Q: What is the target, and where does the binder sit?

A: It is an archaeal HTH bat-type domain-containing protein, possibly just one domain of it. The binder, a nanobody, is modelled against a site made mostly of strands, with hydrophobic side chains bordered by charged ones. All structures and binding effects here are computed, not measured, with designs compared by a model's score for the interface.

Q: The target sequence is: MDYTFLVWDVVRMLGSMAGQPHIVMVLVRNSTCKVVELLASKKIEGIFRNVRVGETVSSHLIQLSGRLELSEVNRLGLEAYLIGRSFLWVDAPSCKACKILSRTPAIPRSIIYLKGVGVVFSFLTPGQIATKKIIAMLRDAGLDVEVLNKTVLDLKRMLTRRQTEVLLAAVEMNYFNEPRQVSLADIAERLGLAKSTISRHLRAAMKKLAIDQSLRPIG

The starting nanobody is: EVQLVESGGGVVQPGGSLRLSCAASGFTSSFYNNYWYRQAAGIERELIASILWNGVKVYADSVKGRFTISRDNSENTMYLQMNSLRAEDTGLYYCVKQEYGRGFGILVVGAGHWGQGTLVTVSS

The two are predicted to dock like this:
Amino acid sequence: MDYTFLVWDVVRMLGSMAGQPHIVMVLVRNSTCKVVELLASKKIEGIFRNVRVGETVSSHLIQLSGRLELSEVNRLGLEAYLIGRSFLWVDAPSCKACKILSRTPAIPRSIIYLKGVGVVFSFLTPGQIATKKIIAMLRDAGLDVEVLNKTVLDLKRMLTRRQTEVLLAAVEMNYFNEPRQVSLADIAERLGLAKSTISRHLRAAMKKLAIDQSLRPIG
Amino acid sequence: EVQLVESGGGVVQPGGSLRLSCAASGFTSSFYNNYWYRQAAGIERELIASILWNGVKVYADSVKGRFTISRDNSENTMYLQMNSLRAEDTGLYYCVKQEYGRGFGILVVGAGHWGQGTLVTVSS
């Protein structure tokens, strides 16, 4: 086990001017996902909603395009669970890339299967140094890795603690109900802040959420 | 609904170039993955080029360095520039526009909007 990815990497990134998180996209060429291959072979369509990479087993939550019956799930040959006919939970042995990523501070964001080309992994890292080490570990394991993109995660788009508190108070007090039942003054009184402070935080929180949502595809 | 129309296919000699276009109608968002597939006779469709929601481009080894995918969101149009064409590039070329969620990935490529295809023939 390489201890440089445990506590030391996190502490170092927190103390570095270049230690902002990175969003990294890599293509692992000529690789595949056994879950995707199996589902594709049976013409089962869907979208990965969440993936937990593990050292031995990786877990997948899949939103299906259609419905499945339990008999179809049982024929998959994998440990799978049907949830409300529209979601499939699948546990499968981890591929080599997933095993390696599970041993690093990488946080998976997306996995895109490009049949015949490879698998695109997108993940967060604590910063540049961790990114380079993760890519090196993948390549040292014999994987054909192409770095597609690296960007700095814009932390200013994340809600601050205060913005979150104001937004949740507004929700809790039914500020967004129609008809409106509370004023900004009521929220300000509850939180012990000036009305102008509440207004500023709420507007900033709503702007960040609106921008984040506008980047989502339809559906 | 979204409709896709490919154009720019034709007959070309080896070493030649073609530019395929894919015009989309009825769509509002710029956050899609776009793909080009090709299909030779008797063979399954092959993904050859992708441009992801964030502009990242991915190519199959067989076309990397020769083909370039691009898109113009203001014109709702996607392109495939094909250079140094070879006989094995002959086939029916499809454009695909696929909704991308911020989830963890796309399980099946067929879940998208497909064009009718445009034929490319590379003959010596």
């Amino acid at each position: 086990m390489d201890y440089t990815f445990l506590v030391w990497d996190v502490v170092r990134m927190l103390g570095s001017m270049a230690g902002q998180p990175h969003i990294v996209m890599v293509l692992v060429r000529n690789s595949t996902c056994k879950v995707v291959e199996l589902l594709a072979s049976k013409k089962i369509e869907g979208i990965f909603r969440n993936v937990r990479v593990g050292e031995t087993v990786s877990s997948h939550l899949i939103q299906l395009s259609g419905r499945l019956e339990l008999s179809e799930v049982n024929r998959l040959g994998l440990e799978a669970y049907l949830i409300g006919r529209s979601f499939l939970w699948v546990d499968a042995p981890s591929c080599k890339a997933c095993k390696i990523l599970s041993r690093t501070p990488a946080i998976p964001r997306s996995i895109i299967y490009l049949k015949g080309v490879g698998v695109v992994f997108s993940f967060l890292t604590p910063g540049q140094i961790a990114t380079k080490k993760i890519i090196a570990m993948l390549r040292d394991a014999g994987l054909d890795v192409e770095v597609l993109n690296k960007t700095v995660l814009d932390l200013k788009r994340m809600l601050t603690r205060r913005q979150t508190e104001v937004l949740l108070a507004a929700v809790e007090m039914n500020y967004f109900n129609e008809p409106r039942q509370v004023s900004l003054a009521d929220i300000a009184e509850r939180l012990g802040l000036a009305k102008s402070t509440i207004s500023r935080h709420l507007r900033a929180a709503m702007k960040k959420l609106a921008i984040d949502q506008s980047l989502r595809p339809i559906g | 609904e979204v409709q896709l129309v490919e154009s720019g296919g034709g007959v070309v000699q080896p070493g030649g170039s073609l530019r395929l276009s894919c015009a989309a109608s009825g769509f509002t968002s710029s956050f899609y993955n776009n793909y080009w597939y090709r299909q030779a006779a008797g063979i399954e469709r092959e993904l050859i080029a992708s441009i992801l929601w964030n502009g990242v481009k991915v190519y199959a080894d067989s076309v990397k360095g020769r083909f370039t995918i691009s898109r113009d969101n203001s014109e709702n149009t996607m392109y495939l520039q094909m250079n140094s064409l070879r006989a094995e590039d002959t086939g029916l070329y499809y454009c695909v526009k696929q909704e991308y969620g911020r989830g963890f990935g796309i399980l099946v490529v067929g879940a998208g909007h497909w064009g009718q295809g445009t034929l490319v023939t590379v003959s010596s």

Each step modifies the best design so far, the incumbent. What does Phe27→Tyr + Val58→Tyr do?

A: Phe27 in CDR1 has no stable contact, while Val58 in CDR2 rests on the target's Leu27, Leu114 and Leu148. The pair is predicted to impair binding severely. No reliable pose emerges, so crowding of that hydrophobic patch by tyrosine is only a possibility.

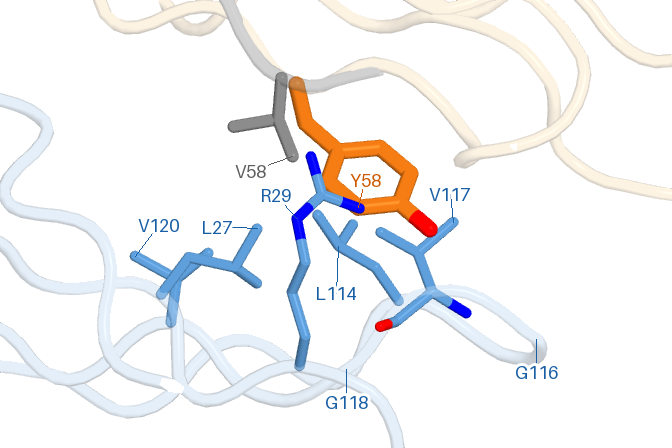
Val58→Tyr is overlaid on the earlier pose near target Leu27 and Leu114, with the old side chain gray, the new one orange and target residues blue. Only one of the repeated predictions is pictured each time, with dashes for its possible hydrogen bonds; the text goes by what most predictions agree on, which may be fewer bonds.

Q: What about Leu107→Ala?

A: This CDR3 leucine lies against target Val36, Glu45 and Gly46. Predicted binding hardly changes, so the start remains the incumbent. Alanine only grazes target Ile47, Phe48, Ile111 and Ile112, while binder Arg102 gains target Gln213. The loop may compensate by rearranging.

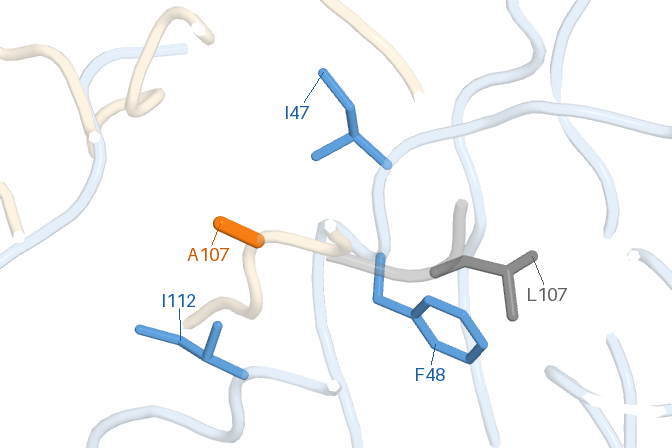
Leu107→Ala is shown near target Ile47, Phe48 and Ile112, with the old binder overlaid on the new pose.

Q: And Val58→Ile + Gly105→Gln?

A: Val58 sits on its leucine patch, and Gly105 forms a backbone hydrogen bond with target Phe48. This step is predicted to improve binding and becomes the incumbent. Ile58 keeps target Leu114 and Leu148. The backbones of Gln105 and Leu107 now bond to target Ile111 and Tyr113, respectively, and Ile106 meets target Phe48. CDR3 appears to pair with a target strand, though neither swap can be credited alone.

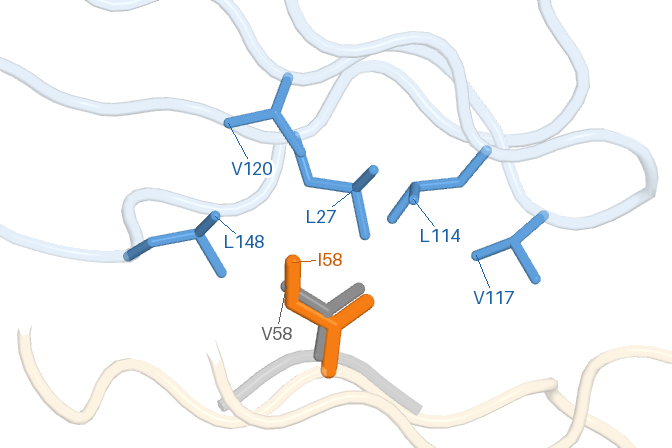
Val58→Ile is shown among target Leu27, Leu114 and Leu148.

Q: How does Ser50→Gly + Ile106→Leu fare?

A: Ser50 in CDR2 brushes target Leu114, and Ile106 lies against target Phe48 and Tyr113. The variant is predicted to bind far more weakly and has no dependable pose. Glycine might loosen CDR2, or leucine's different branching might fit poorly.

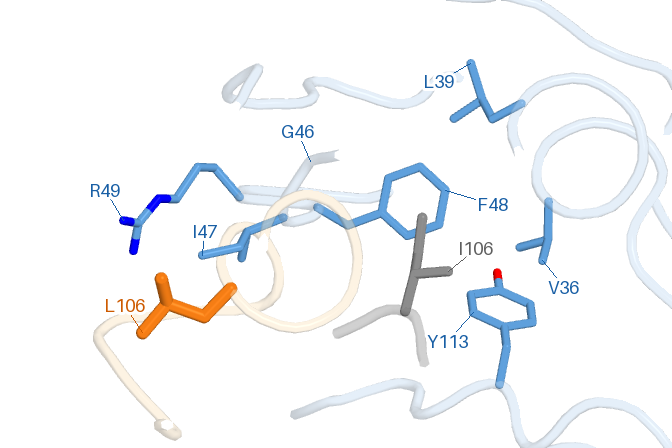
Ile106→Leu is overlaid on the earlier pose near target Val36, Phe48 and Tyr113.

Q: What happens with Tyr100→Trp + Phe104→Val?

A: In CDR3, Tyr100 has no regular partner, whereas Phe104 spans target Asn50, Val51 and Pro108 through Ile111. The result is about level by the score, and the incumbent stays. Val104 touches target Arg49 and Ser110, while Trp100 reaches Ile112 and Pro217. Packing by the larger ring may offset what is lost at 104.

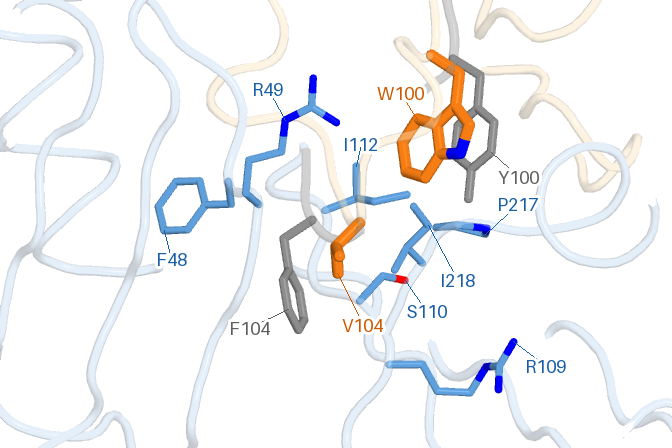
Tyr100→Trp + Phe104→Val is shown with target Arg49, Ser110, Ile112 and Pro217.

Q: And Leu52→Met + Tyr100→Phe?

A: Leu52 in CDR2 contacts target Ile112, and Tyr100 has no lasting contact. Together the swaps are predicted to weaken binding greatly. Met52 lies on target Leu114 instead, and Phe100 meets Pro217. Losing leucine's fit against Ile112 could be the cost, but neither swap is isolated.

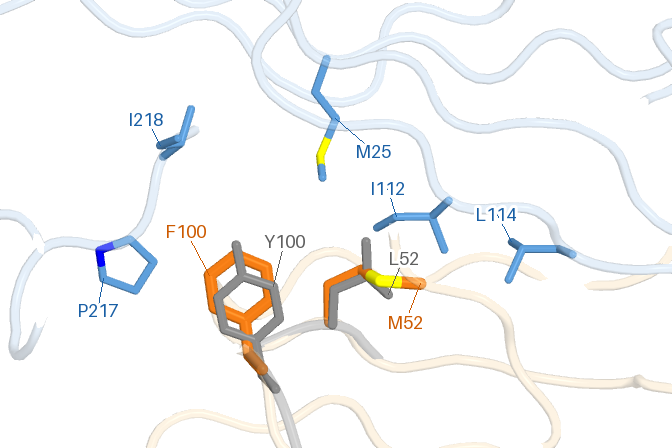
Leu52→Met + Tyr100→Phe is shown with target Ile112, Leu114 and Pro217.

Q: What comes of Tyr59→Asp + Phe104→His?

A: Tyr59 in CDR2 hydrogen-bonds through its backbone to target Arg29, and Phe104 covers the patch around target Pro108. This design is far inferior by the score and cannot be placed reliably. Trading two large aromatics for more polar residues may cost packing at the interface or within the nanobody.

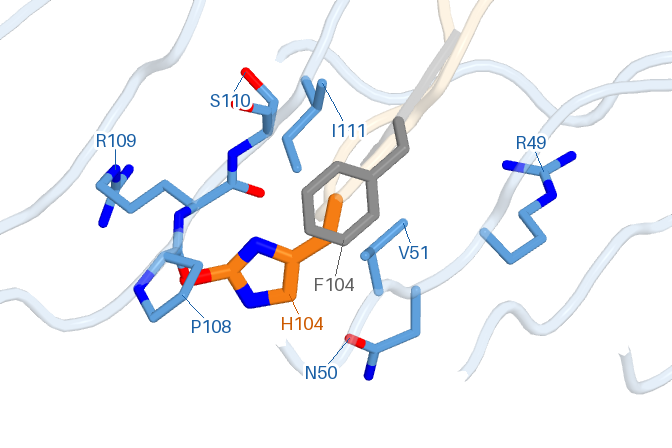
Phe104→His is shown near target Val51, Pro108 and Arg109.

Q: What about Asn33→Phe + Arg102→Gly?

A: Asn33 in CDR1 lacks a stable contact, and Arg102 skims target Arg49 and Gln213. Predicted binding is much the same, so neither swap is kept. Phe33 reaches target Ile112, Gly102 grazes Ile47 and Phe48, and binder Trp53 trades target Met25 for Leu215. Gains and losses may cancel.

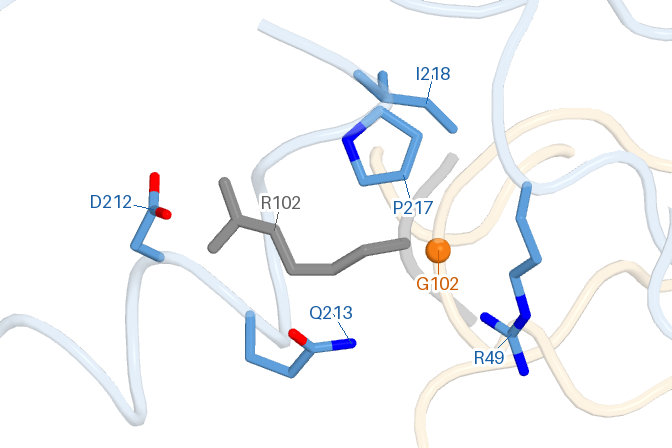
Arg102→Gly is shown near target Arg49, Asp212 and Gln213.

Q: How about Tyr100→Phe + Ile106→Phe?

A: Tyr100 has no consistent partner, while Ile106 rests on target Phe48 and Tyr113. The pair is predicted to impair binding. Phe100 meets target Pro217, and Phe106 adds Val36, Gly46, Ile47 and Ile62, but binder Leu107 loses its backbone bond to Tyr113. The extra packing may come at the expense of strand pairing.

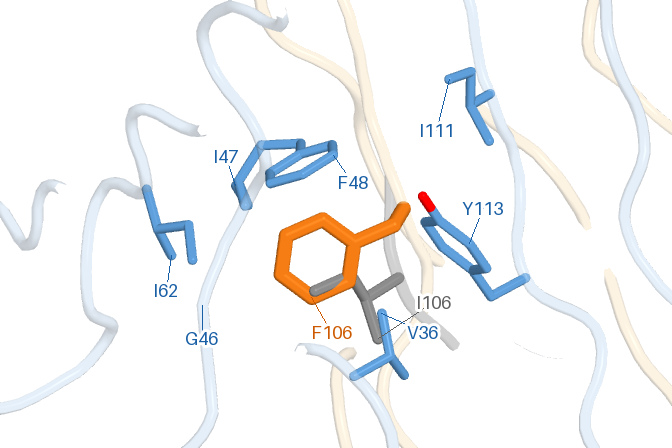
Ile106→Phe is shown among target Val36, Phe48, Ile62 and Tyr113.

Q: What does Ala111→Phe do?

A: The binder's Ala111, in CDR3, makes no lasting contact. The swap leaves predicted binding essentially unchanged and is not kept. The ring reaches target Glu45, while binder Trp53 loses target Met25. A charged partner probably offers little hydrophobic burial.

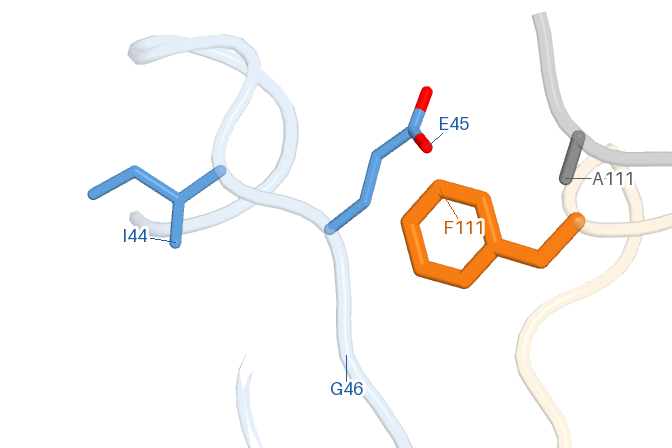
Ala111→Phe is shown beside target Ile44, Glu45 and Gly46.

Q: And Phe31→Ser + Ala111→Phe?

A: Phe31 in CDR1 leans on target Ser214 and Pro217, while Ala111 is unengaged. This variant is predicted to bind more tightly, and both swaps carry forward. Ser31 has no stable contact, and Phe111 again meets target Glu45. Since Phe111 alone is neutral, the gain seems to need Ser31, by itself or in combination. The contacts do not explain why.

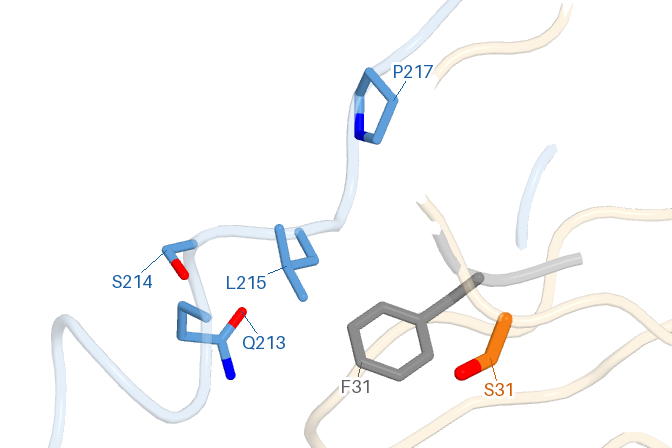
Phe31→Ser is shown near target Ser214 and Pro217.

Q: What follows from Gly103→Phe + Leu107→Ile?

A: Gly103 grazes target Arg109. Leu107 touches target Ile112 and forms backbone bonds with Ile111 and Tyr113. The variant roughly ties by the score and is set aside. Phe103 finds no regular partner, and Gln105 loses a backbone bond to target Arg109. Ile107 preserves leucine's contacts, suggesting that either shape fits.

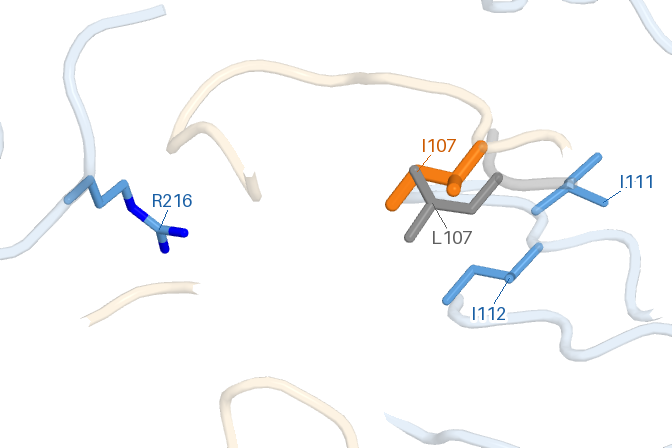
Leu107→Ile is shown with target Ile111, Ile112 and Arg216.

Q: What about Asn33→Lys + Leu52→Met?

A: Asn33 now brushes target Ile112, and Leu52 sits against Met25 and Ile112. The step is predicted to weaken binding sharply, leaving no trustworthy pose. A charge beside this hydrophobic patch could be costly, as could flexible methionine, which also appears in an earlier large setback.

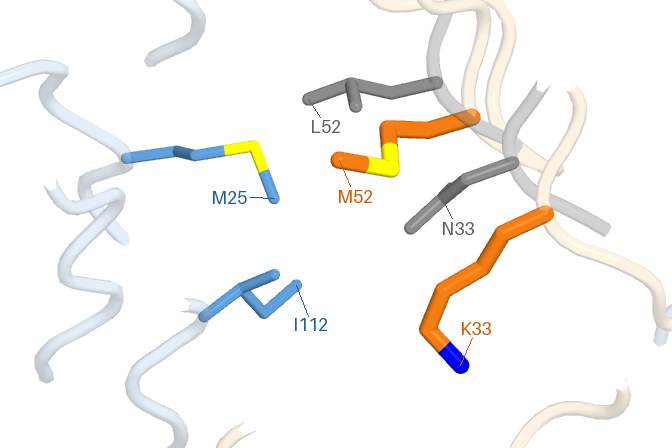
Asn33→Lys + Leu52→Met is shown near target Met25 and Ile112.

Q: How does Gly103→Glu + Ile106→Tyr compare?

A: Gly103 lightly touches target Arg109, and Ile106 nestles among target Phe48, Val51, Ile111 and Tyr113. Predicted binding holds about steady, and the incumbent stays. Glu103 only skims Arg109. Tyr106 keeps those partners except Tyr113, while Gln105 loses its backbone bonds to target Arg109 and Ile111. A ring seems tolerable here, though it again accompanies reduced strand pairing.

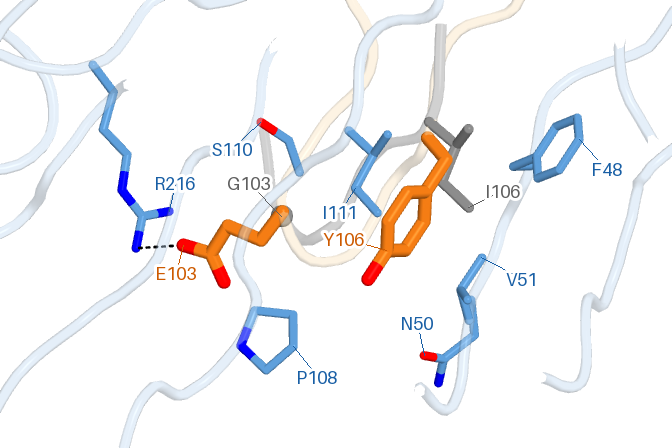
Gly103→Glu + Ile106→Tyr is shown with target Phe48, Val51 and Ile111.

Q: And Asn54→Tyr + Ile106→Met?

A: Asn54 in CDR2 just reaches target Met25 and Asn149, and Ile106 occupies the patch around target Phe48. The design is predicted to bind much more weakly. With no reliable pose, the cause is uncertain: tyrosine may crowd the CDR2 contact, or methionine may hold CDR3 less firmly.

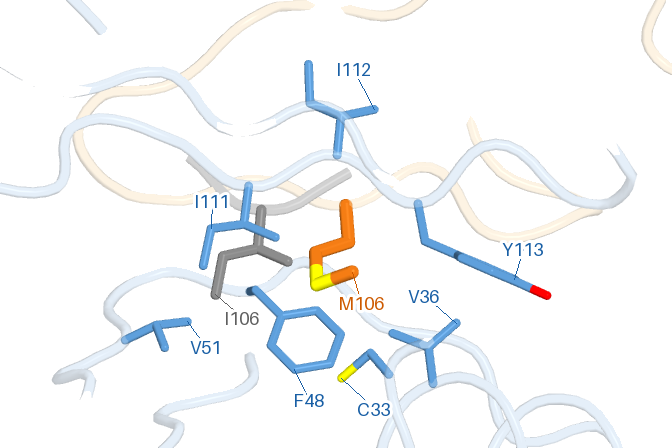
Ile106→Met is shown among target Phe48, Val51, Ile111 and Tyr113.

Q: What does Leu107→Val do?

A: Leu107 contacts target Ile112 and pairs with the backbone on either side. The swap makes little difference by the score and is not adopted. Valine keeps Ile112 without those backbone bonds, so they may not be indispensable.

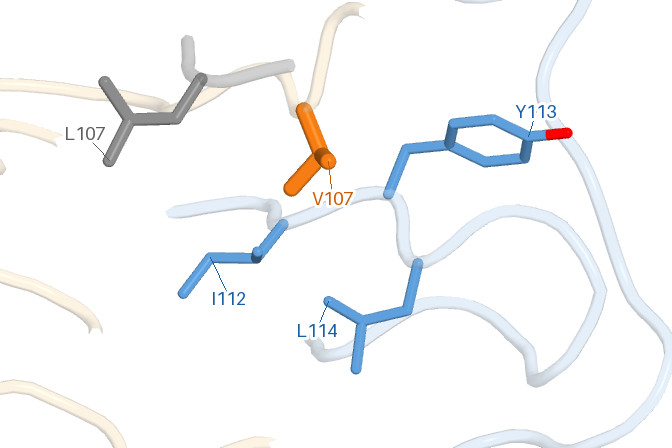
Leu107→Val is shown near target Ile112, Tyr113 and Leu114, with the old binder overlaid on the new pose.

Q: And Val109→Ala?

A: Val109 in CDR3 makes a backbone bond with target Tyr113 and rests on Leu114. The swap is predicted to strengthen binding and is kept. Alanine retains both interactions, so the contacts leave the gain unexplained. A smaller side chain may let the strands settle together more easily.

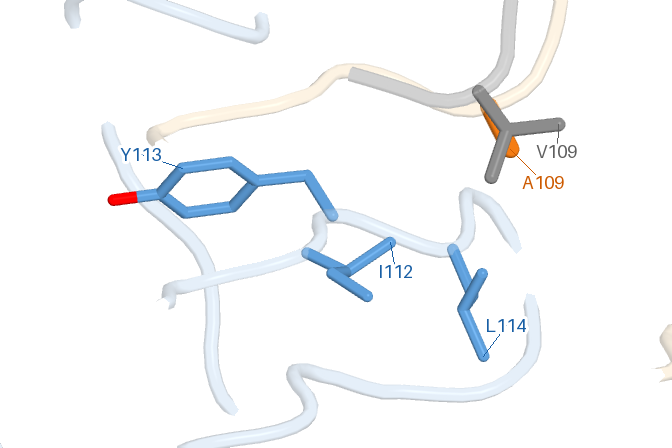
Val109→Ala is shown beside target Ile112, Tyr113 and Leu114.

Q: Which design comes out best overall?

A: The one carrying Phe31→Ser + Val58→Ile + Gly105→Gln + Val109→Ala + Ala111→Phe. It is far superior to the start by the score, and its interface is modelled with confidence.

Its sequence is: EVQLVESGGGVVQPGGSLRLSCAASGFTSSSYNNYWYRQAAGIERELIASILWNGVKIYADSVKGRFTISRDNSENTMYLQMNSLRAEDTGLYYCVKQEYGRGFQILVAGFGHWGQGTLVTVSS

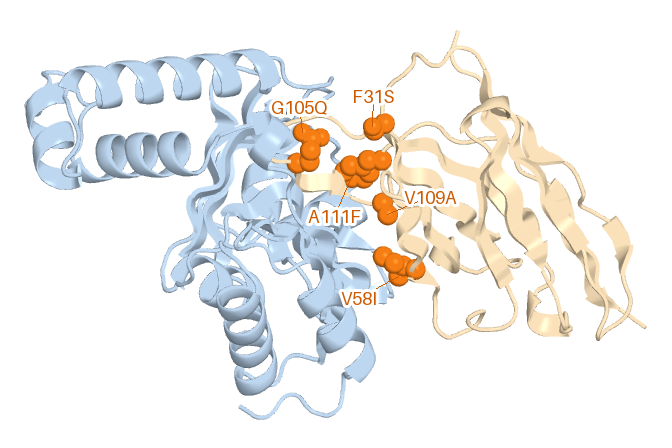
The final complex shows the target in pale blue and the binder in pale orange, with side chains that differ from the start as orange spheres.

Q: So what does this target want from a binder?

A: The predictions favor a CDR3 that runs along the target strand from Arg109 to Tyr113, bonded through the backbones of binder Gln105, Leu107 and Ala109. Hydrophobic side chains support it: Phe104 near target Pro108, and Ile106 against target Phe48, Val51 and Tyr113. Binder position 107 accepts several aliphatic residues, 109 prefers alanine to valine, and small, polar Ser31 is favored alongside Phe111.

Nearby, the binder's aliphatic Leu47, Leu52, Val56 and Ile58 cover target Met25, Ile112, Leu114 and Leu148. Its acidic framework residues Glu44 and Asp61 form salt bridges with target Lys115 and Arg29, respectively.

The predictions disfavor designs with methionine at binder position 52, tyrosine at 58, histidine at 104, or leucine, methionine or phenylalanine at 106, although each comes with a second swap that may bear the blame. Added bulk and extra contacts do not reliably improve predicted binding.